# Shaping a nanobody against a Fusobacterium DUF386 protein

How can a binder cover a surface where acids, lysines and amides lie beside hydrophobic side chains? Burying nonpolar groups is generally favorable, but polar groups stripped of water need new partners. This site on a DUF386 domain-containing protein from Fusobacterium posed that problem.

Target sequence: MIVGKLKDIGLYKGLSKNLDKAIDSILKEEYKKGNVGKNEIDGEKVFFNVQEIEATKDVEEALFETHKKYIDIQIVIDGVENYGVLLSDEGLEVAEPFNYENDFGLFKKSPETIFTLCPEDFIIFFTDEPHMPCLKVNEKKSIKKVVYKIEK

Starting nanobody: QVQLQESGGGLVQAGGSLRLSCAASGGTFRIFAMGWFRQAPGKEREFVAASDLYSGAIYYADSVRGRFTISRDNAKNTVYLEMNSLKPEDTAVYYCAASNYYKDVMMEEEDFAFWGQGTQVTVSS

Predicted structure:
């Protein structure tokens, strides 16, 4: 997991070729010009999803998610978003079994740490790192966000 | 087994409005998304709008963005499609769809496991 300012994301180049492509796309601000839904950078290897979230949610209604195929880079374009994170995968109660076709599993757990993301911030979640997105900051609000998906 | 019941279709003049509803019943597990597809005569079924009930994400086809609004009532397991500024090219059978699994973007026909019978919308010029 890496948290930082978007202007500094170039410091994390050199981890993989696919991650470098996503970082280059972010530095060019391509995520600001995407259509809602999937936007390809390099087919299924590197793409970003633009999402319009109607309302952020309370921690009590949220679940942890994991991925096994794709690394996530999470960016808020409009609004603010809280993220629940865990450093350990211990004590996770399975809520939905992992779906390899969709690269997604859900777990029930209270977050140990919460990060607040603003439009100038990013967070990278590597494969197998549990994260709880779309949490409210103070009150439920709509947000616009981007998730880069990077095949590891 | 989840069953989907559409209602609210009909005949309307161009520039008019309709509201579709779709109620889900009989489901055993969590519904992650509900949405609308449409099929005009001689065409393939196409995506219209979807609501991701887990993340809160909302999706629209470009052809309906700004004219159609999807909304939901989670207590009733019901999704609505408010259709405004209707055009003759909006004439189609409108299908409600639901998914019992999550995917990051729910805009493709194969993303949805359950389908309603469809309701006819006819927009006269």
């Amino acid at each position: 997991m890496i948290v930082g300012k978007l202007k500094d994301i170039g410091l994390y180049k050199g981890l993989s070729k696919n991650l470098d492509k996503a970082i280059d796309s972010i530095l060019k601000e391509e995520y600001k010009k995407g259509n809602v839904g999937k936007n390809e950078i390099d087919g299924e290897k590197v793409f970003f999803n633009v999402q319009e979230i109607e309302a952020t949610k309370d921690v009590e209604e949220a679940l942890f998610e994991t991925h096994k195929k794709y690394i996530d880079i999470q960016i808020v374009i409009d609004g603010v978003e809280n993220y629940g994170v865990l450093l350990s995968d211990e004590g996770l109660e399975v809520a939905e079994p992992f779906n390899y076709e969709n690269d997604f599993g859900l777990f029930k757990k209270s977050p140990e740490t919460i990060f607040t993301l603003c439009p100038e911030d990013f967070i990278i979640f590597f494969t197998d790192e549990p994260h709880m997105p779309c949490l409210k900051v103070n009150e439920k609000k709509s947000i616009k966000k981007v998730v880069y998906k990077i095949e590891k | 087994q989840v069953q989907l019941q559409e209602s609210g279709g009909g005949l309307v003049q161009a520039g008019g409005s309709l509201r579709l509803s779709c109620a889900a019943s009989g489901g055993t597990f969590r519904i992650f998304a509900m949405g609308w597809f449409r099929q005009a005569p001689g065409k393939e079924r196409e995506f219209v709008a979807a609501s991701d009930l887990y993340s809160g994400a909302i999706y629209y086809a470009d052809s309906v963005r700004g004219r159609f609004t999807i909304s939901r009532d989670n207590a009733k397991n019901t999704v609505y499609l408010e259709m405004n500024s209707l055009k003759p090219e909006d004439t189609a059978v409108y299908y409600c769809a639901a998914s019992n699994y999550y995917k990051d973007v729910m805009m493709e026909e194969e993303d949805f496991a359950f389908w309603g019978q469809g309701t006819q919308v006819t927009v006269s010029s």

All structures and effects on binding were computed rather than measured. Numbering is sequential along each chain, not an antibody scheme, and residues belong to the binder unless assigned to the target. Each design was compared with the baseline, the best design up to that point.

## D104->S

In CDR3, D104 formed a salt bridge with target K149 and a backbone hydrogen bond to target Q51. Serine left predicted binding about the same, and the baseline stayed. The backbone bond survived while the bridge disappeared, suggesting that aspartate's charge brought little net benefit.

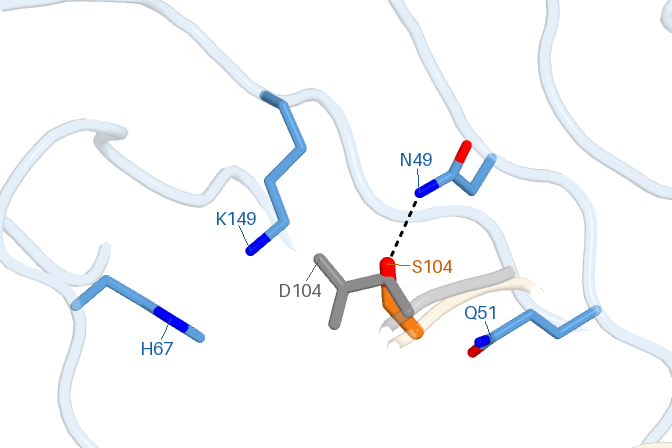
D104->S near target Q51 and K149, with the old side chain gray, the new one orange and target residues blue. Here and below, any dashes link polar atoms that lie close in one sampled model; the text goes by what most predictions agree on, which may be fewer bonds.

## F32->L, Y101->R, V105->T and M107->K

F32 in CDR1 rested against target E96 and L106. In CDR3, Y101 met target N102, V105 met target G37 and N49, and M107 grazed target V36 and G37. This design ranked lower. L32, R101 and T105 made no lasting contacts, and D104 lost its bonds. Reduced packing probably contributed, though no single mutation could be blamed.

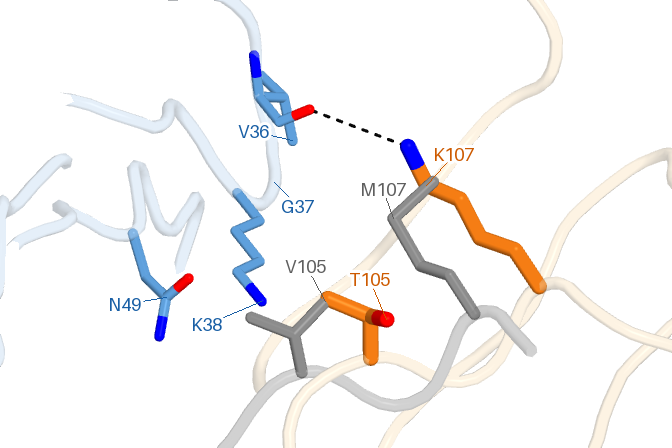
V105->T and M107->K near target V36, G37 and N49.

## A57->K

A57 in CDR2 only brushed target Q51, E52 and I53. Lysine was predicted to weaken binding greatly. It lay against target Q51 and I53, while Y59 lost its packing against target V36. Confining a charge without a partner may have been costly.

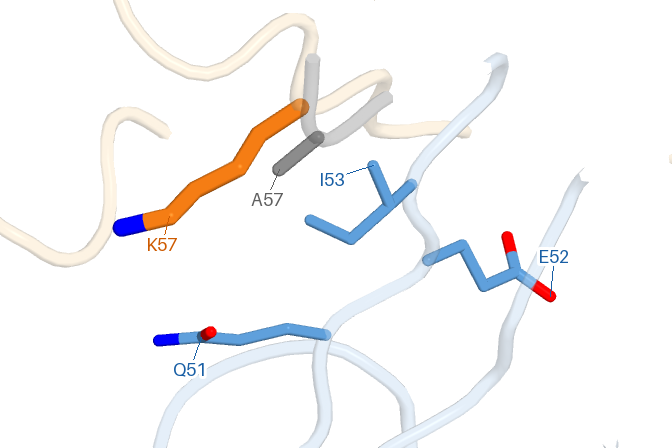
A57->K beside target Q51, E52 and I53.

## Y54->W and I58->N

In CDR2, Y54 packed against target L63 and L106, hydrogen-bonding to the former's backbone and, through its own backbone, to target K57. I58 touched target E54 and paired backbones with target E52. Together the mutations diminished predicted binding. The bond to target L63 and the packing against target E54 vanished, as did D104's backbone bond. Any of these losses could have mattered.

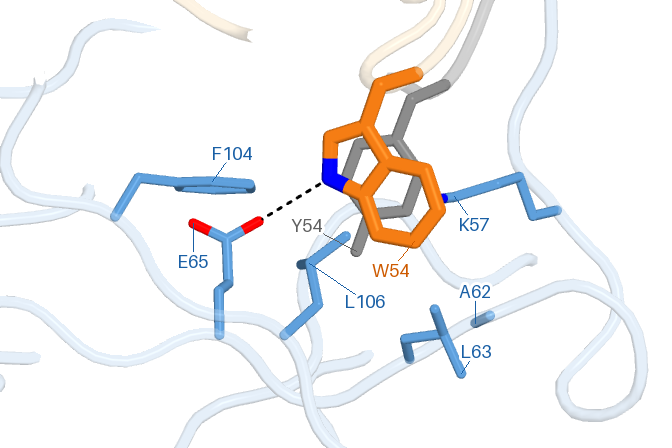
Y54->W near target K57, L63 and L106.

## Y54->N

Here Y54, the ring against target L63 and L106, was changed alone. The design ranked level with the baseline and was not kept. N54 retained only the backbone bond to target K57. New contacts, from I58 to target E52 and Y102 to target N102, perhaps compensated.

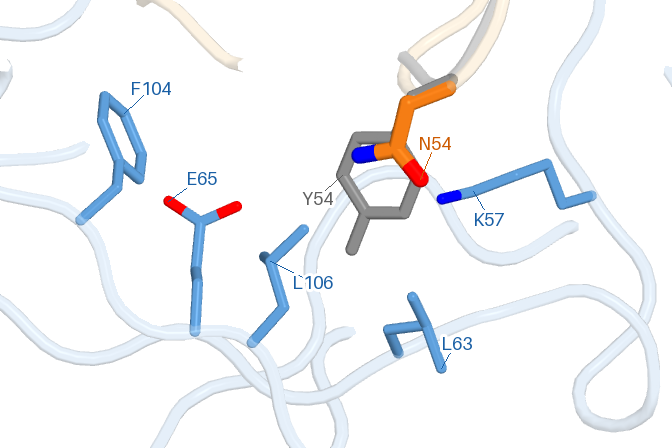
Y54->N near target K57, L63 and L106.

## Y54->P, S55->N, A57->L and Y102->R

Y54 covered target L63 and L106, S55 and A57 skimmed the surface around target I53, and Y102 in CDR3 leaned on target F104. Predicted binding hardly moved, so the baseline stood. N55 hydrogen-bonded to target K57 and E65, L57 packed against target Q51 and I53, and R102 formed a salt bridge with target E65. Packing lost at positions 54, 59, 101 and 103 may have cancelled these gains.

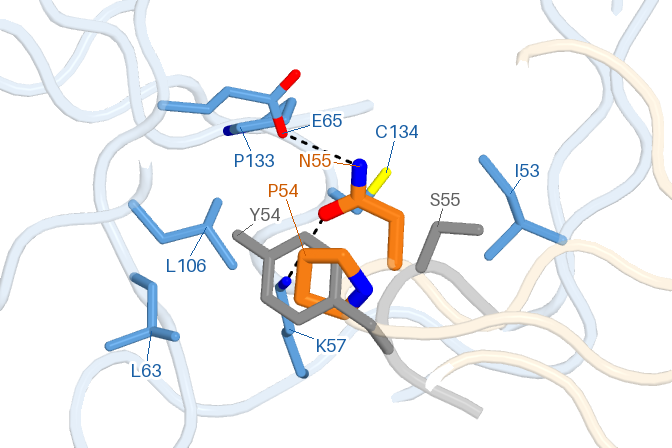
Y54->P and S55->N near target K57, E65 and C134.

## D104->E

This mutation lengthened D104, the partner of target K149, by one methylene. It was predicted to strengthen binding and entered the baseline. E104 kept the salt bridge and backbone bond and also packed against target K149, while Y102 gained a backbone bond to target N102. The longer reach apparently outweighed repulsion from nearby target E65 and D72.

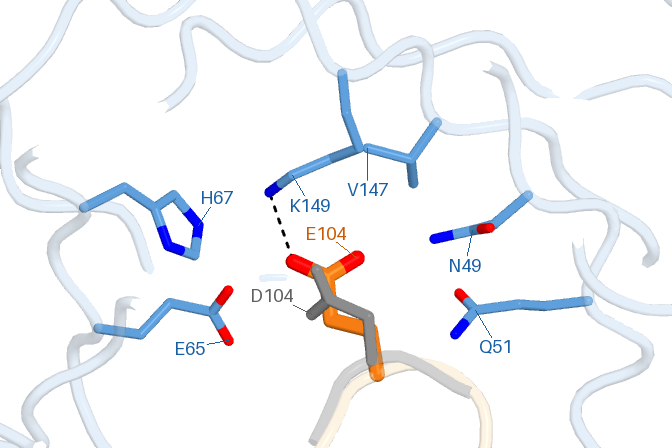
D104->E near target Q51, E65 and K149.

## Y54->S

Y54 still lay against target L63 and L106. With serine there, the design ranked lower. Only the backbone bond to target K57 remained. Asparagine had shed the same contacts without penalty on the earlier baseline, so those losses alone did not explain the result.

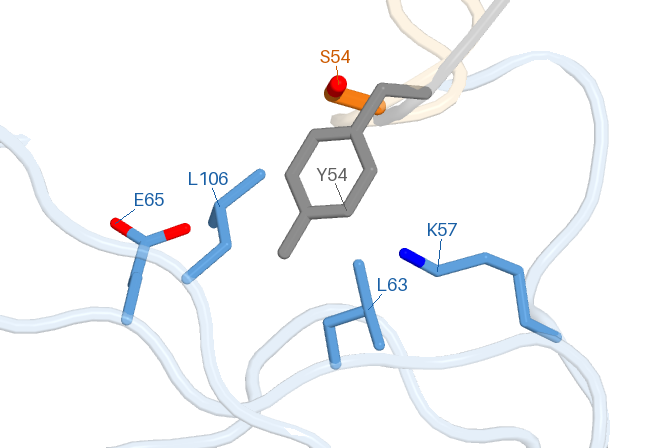
Y54->S near target K57, L63 and L106.

## D52->G and Y101->Q

D52 in CDR2 had no persistent target contact, whereas Y101 rested on target N102. The pair boosted predicted binding and was carried forward. Q101 hydrogen-bonded to target N102, Y102 reached target E65 and L106, and Y54 shifted its packing from target L106 to K57, losing its backbone bond. Pairing two amides plausibly helped, but G52, though out of contact, might have let its loop settle differently.

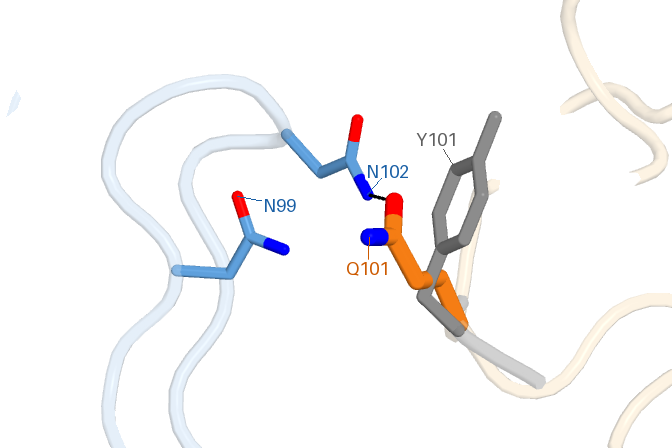
Y101->Q beside target N99 and N102.

## F32->W, K103->R, M106->F and A113->D

F32 contacted target E96 and L106, and K103 touched target N102; M106 and A113 in CDR3 had no regular target partners. This design ranked higher and became the baseline. W32 preserved the packing, R103 added a hydrogen bond to target N102, Q101 bonded to target N99, and Y54 reached target A62, although Y102 lost its bond to target E65. The larger ring and extra hydrogen bonds were plausible contributors, but neither was isolated.

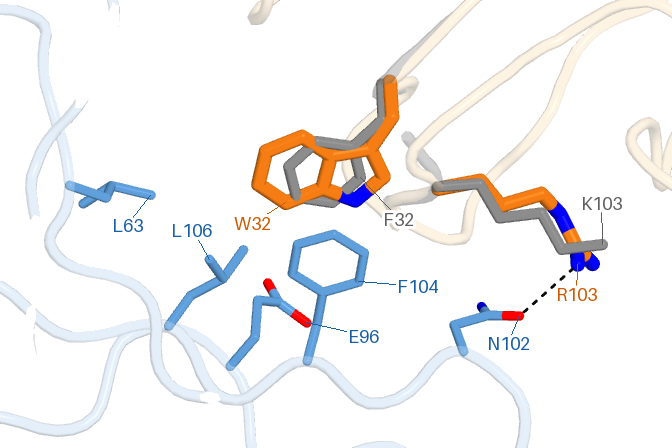
F32->W and K103->R near target E96, N102 and L106.

## G56->P and E104->M

G56 in CDR2 shared a backbone hydrogen bond with target E54, and E104 paired with target K149. Predicted binding weakened sharply. P56 kept the backbone bond and added packing, while M104 reached target V147 but lost the salt bridge. Since serine had earlier dropped that bridge at little cost, proline's restricted backbone was also a suspect.

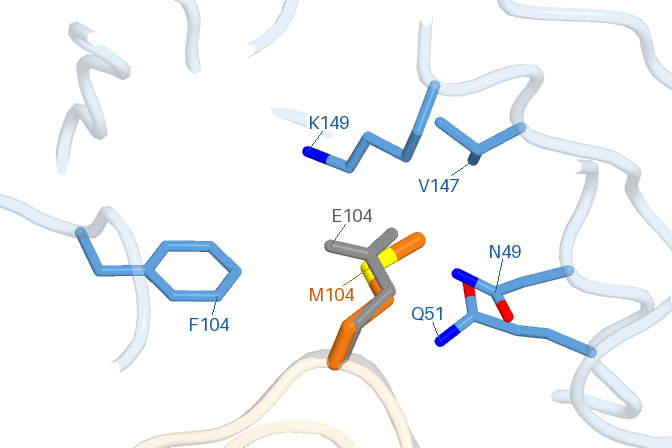
E104->M near target N49, V147 and K149.

## V105->N

V105 sat against target G37 and N49. Asparagine made little difference to the ranking and was not adopted. It still touched target G37 and now hydrogen-bonded to target N49, seemingly balancing lost packing and the loss of R103's bond to target N102.

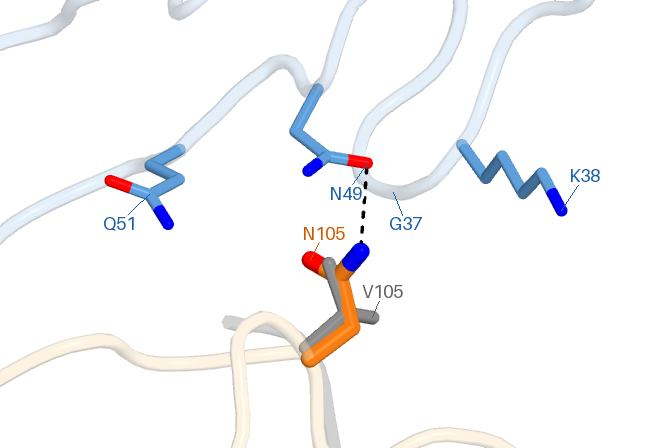
V105->N beside target G37 and N49.

## W32->N and Y59->L

W32 covered target E96 and L106, and Y59 in CDR2 met target V36. The design ranked far lower. L59 maintained its contact, but N32 held none, and both Y54 and Q101 lost interactions. Removing the large ring was a likely cause, though it was not tested alone.

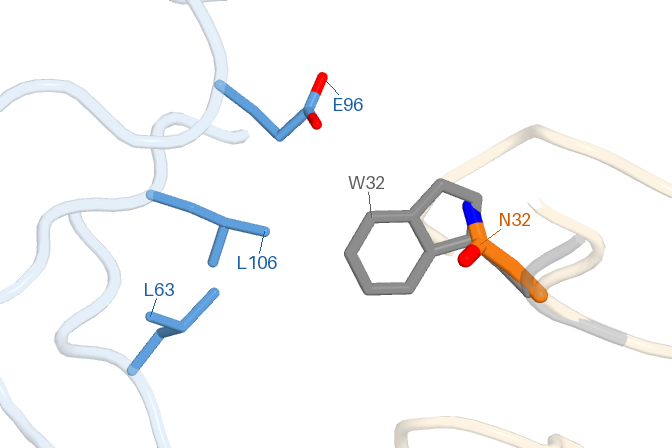
W32->N near target L63, E96 and L106.

## S55->P and G56->E

S55 lightly touched target I53 and K57, while G56 paired backbones with target E54. These mutations were predicted to diminish binding substantially. E56 kept that bond and gained a salt bridge to target K57, and P55 packed against target I53, yet Y54, Y59 and Q101 lost contacts. A less flexible loop may have fitted poorly overall.

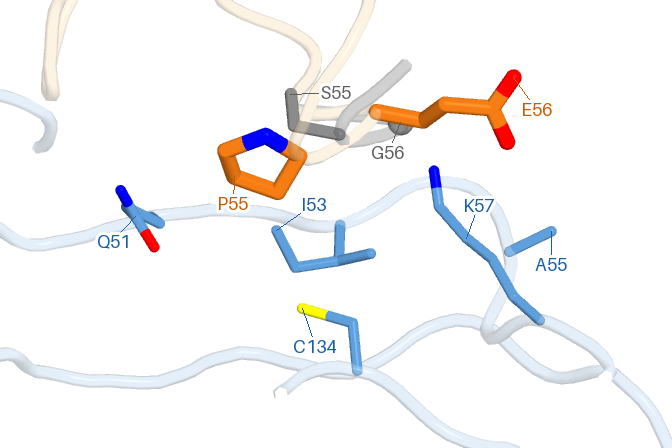
S55->P and G56->E near target I53, A55 and K57.

## R30->F, W32->Y, G56->Y and V105->T

R30 in CDR1 grazed target L63, W32 met target E96 and L106, G56 bonded to target E54, and V105 touched target G37 and N49. The combination fell far below the baseline in rank. Neither F30 nor Y32 stayed in contact, Y56 traded the backbone bond for packing against target K57, and T105 lost target N49. The damage may have been spread across all three loops.

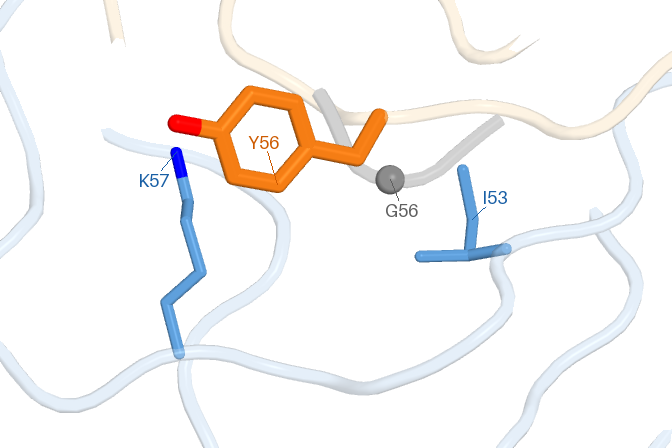
G56->Y beside target I53 and K57.

## G56->S and Y59->N

G56 was bonded to the backbone of target E54, and Y59 rested on target V36. Modelled binding was much weaker after these mutations. S56 preserved the bond, but N59 scarcely reached target V36, and Y54 and Q101 lost contacts. Either reduced hydrophobic cover or the loss of glycine's backbone freedom could have been responsible.

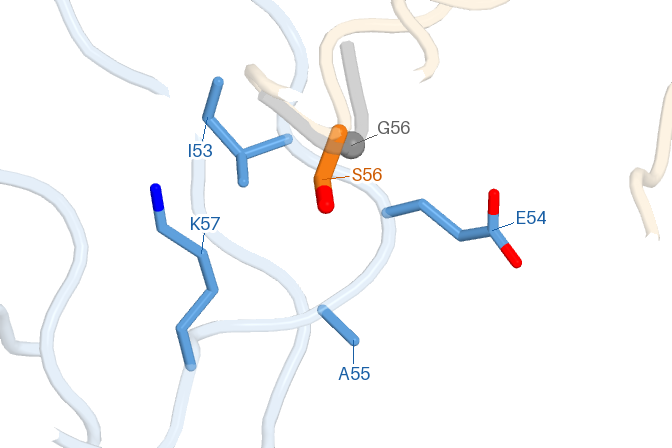
G56->S near target I53, E54 and A55.

## I58->L

I58 paired backbones with target E52 and lay against target E54. Leucine left the ranking essentially unchanged, and isoleucine stayed. Both contacts persisted, suggesting that side-chain branching mattered little here.

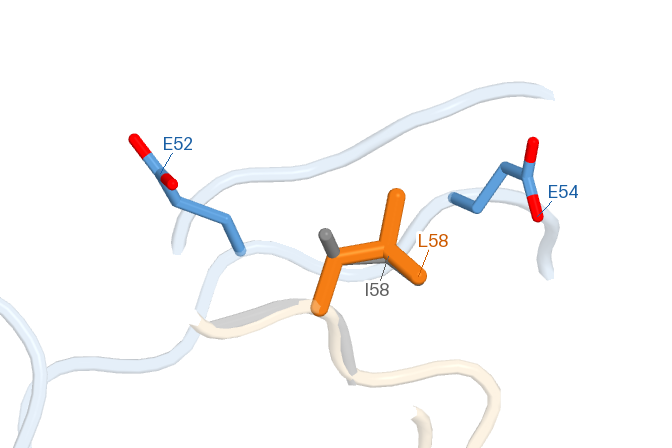
I58->L beside target E52 and E54.

## Y54->F, Q101->E, Y102->I and R103->P

Y54 hydrogen-bonded to the backbone of target L63, while Q101, Y102 and R103 each bonded to target N102. Predicted binding diminished greatly. F54, lacking the hydroxyl, touched only target L106. I102 and P103 lost their bonds to target N102, and binder E101 sat close to target E101. Lost hydrogen bonds and charge repulsion probably acted together.

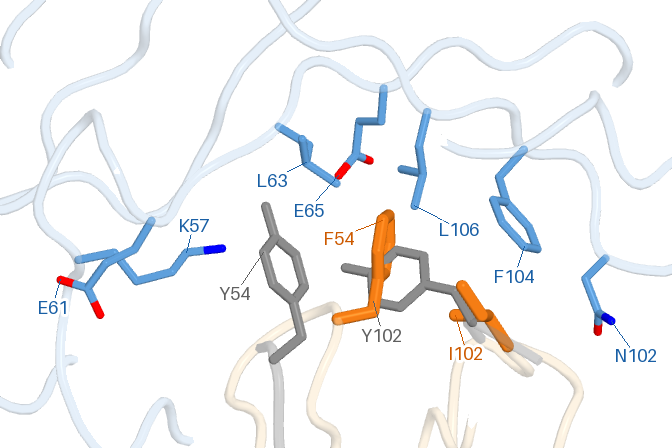
Y54->F and Y102->I near target L63, N102, F104 and L106.

## What this target wants from a binder

The best design carried F32->W, D52->G, Y101->Q, K103->R, D104->E, M106->F and A113->D. It ranked far higher than the start, and its interface was predicted with confidence.

Final sequence: QVQLQESGGGLVQAGGSLRLSCAASGGTFRIWAMGWFRQAPGKEREFVAASGLYSGAIYYADSVRGRFTISRDNAKNTVYLEMNSLKPEDTAVYYCAASNQYREVFMEEEDFDFWGQGTQVTVSS

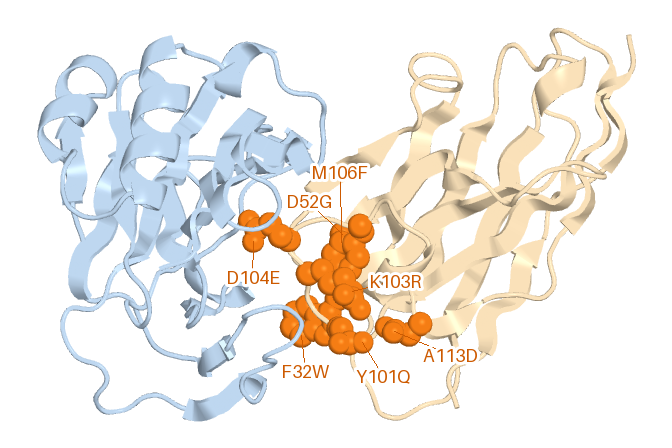
The final complex, with the target pale blue, the binder pale orange and side chains that differ from the start as orange spheres.

In CDR3, the predictions favored glutamate at 104, reaching target K149, and hydrogen-bonding side chains at 101 and 103, facing the target's N99 and N102 loop. Y102 covered target F104 and L106, while position 105 accepted valine or asparagine. In CDR1, they favored tryptophan or phenylalanine at 32, against target E96 and L106.

In CDR2, they favored backbone pairing with target E54 and E52, through glycine at 56 and isoleucine or leucine at 58. Tyrosines at 54 and 59 covered target L63 and V36, although 54 tolerated asparagine on the starting baseline. Framework R65 and R72 added salt bridges to target E52 and E54.

The predictions argued against lysine at 57, serine at 54, smaller side chains at 32, an acid at 101 and any replacement of G56. The last three warnings were less certain, because those mutations always came with others.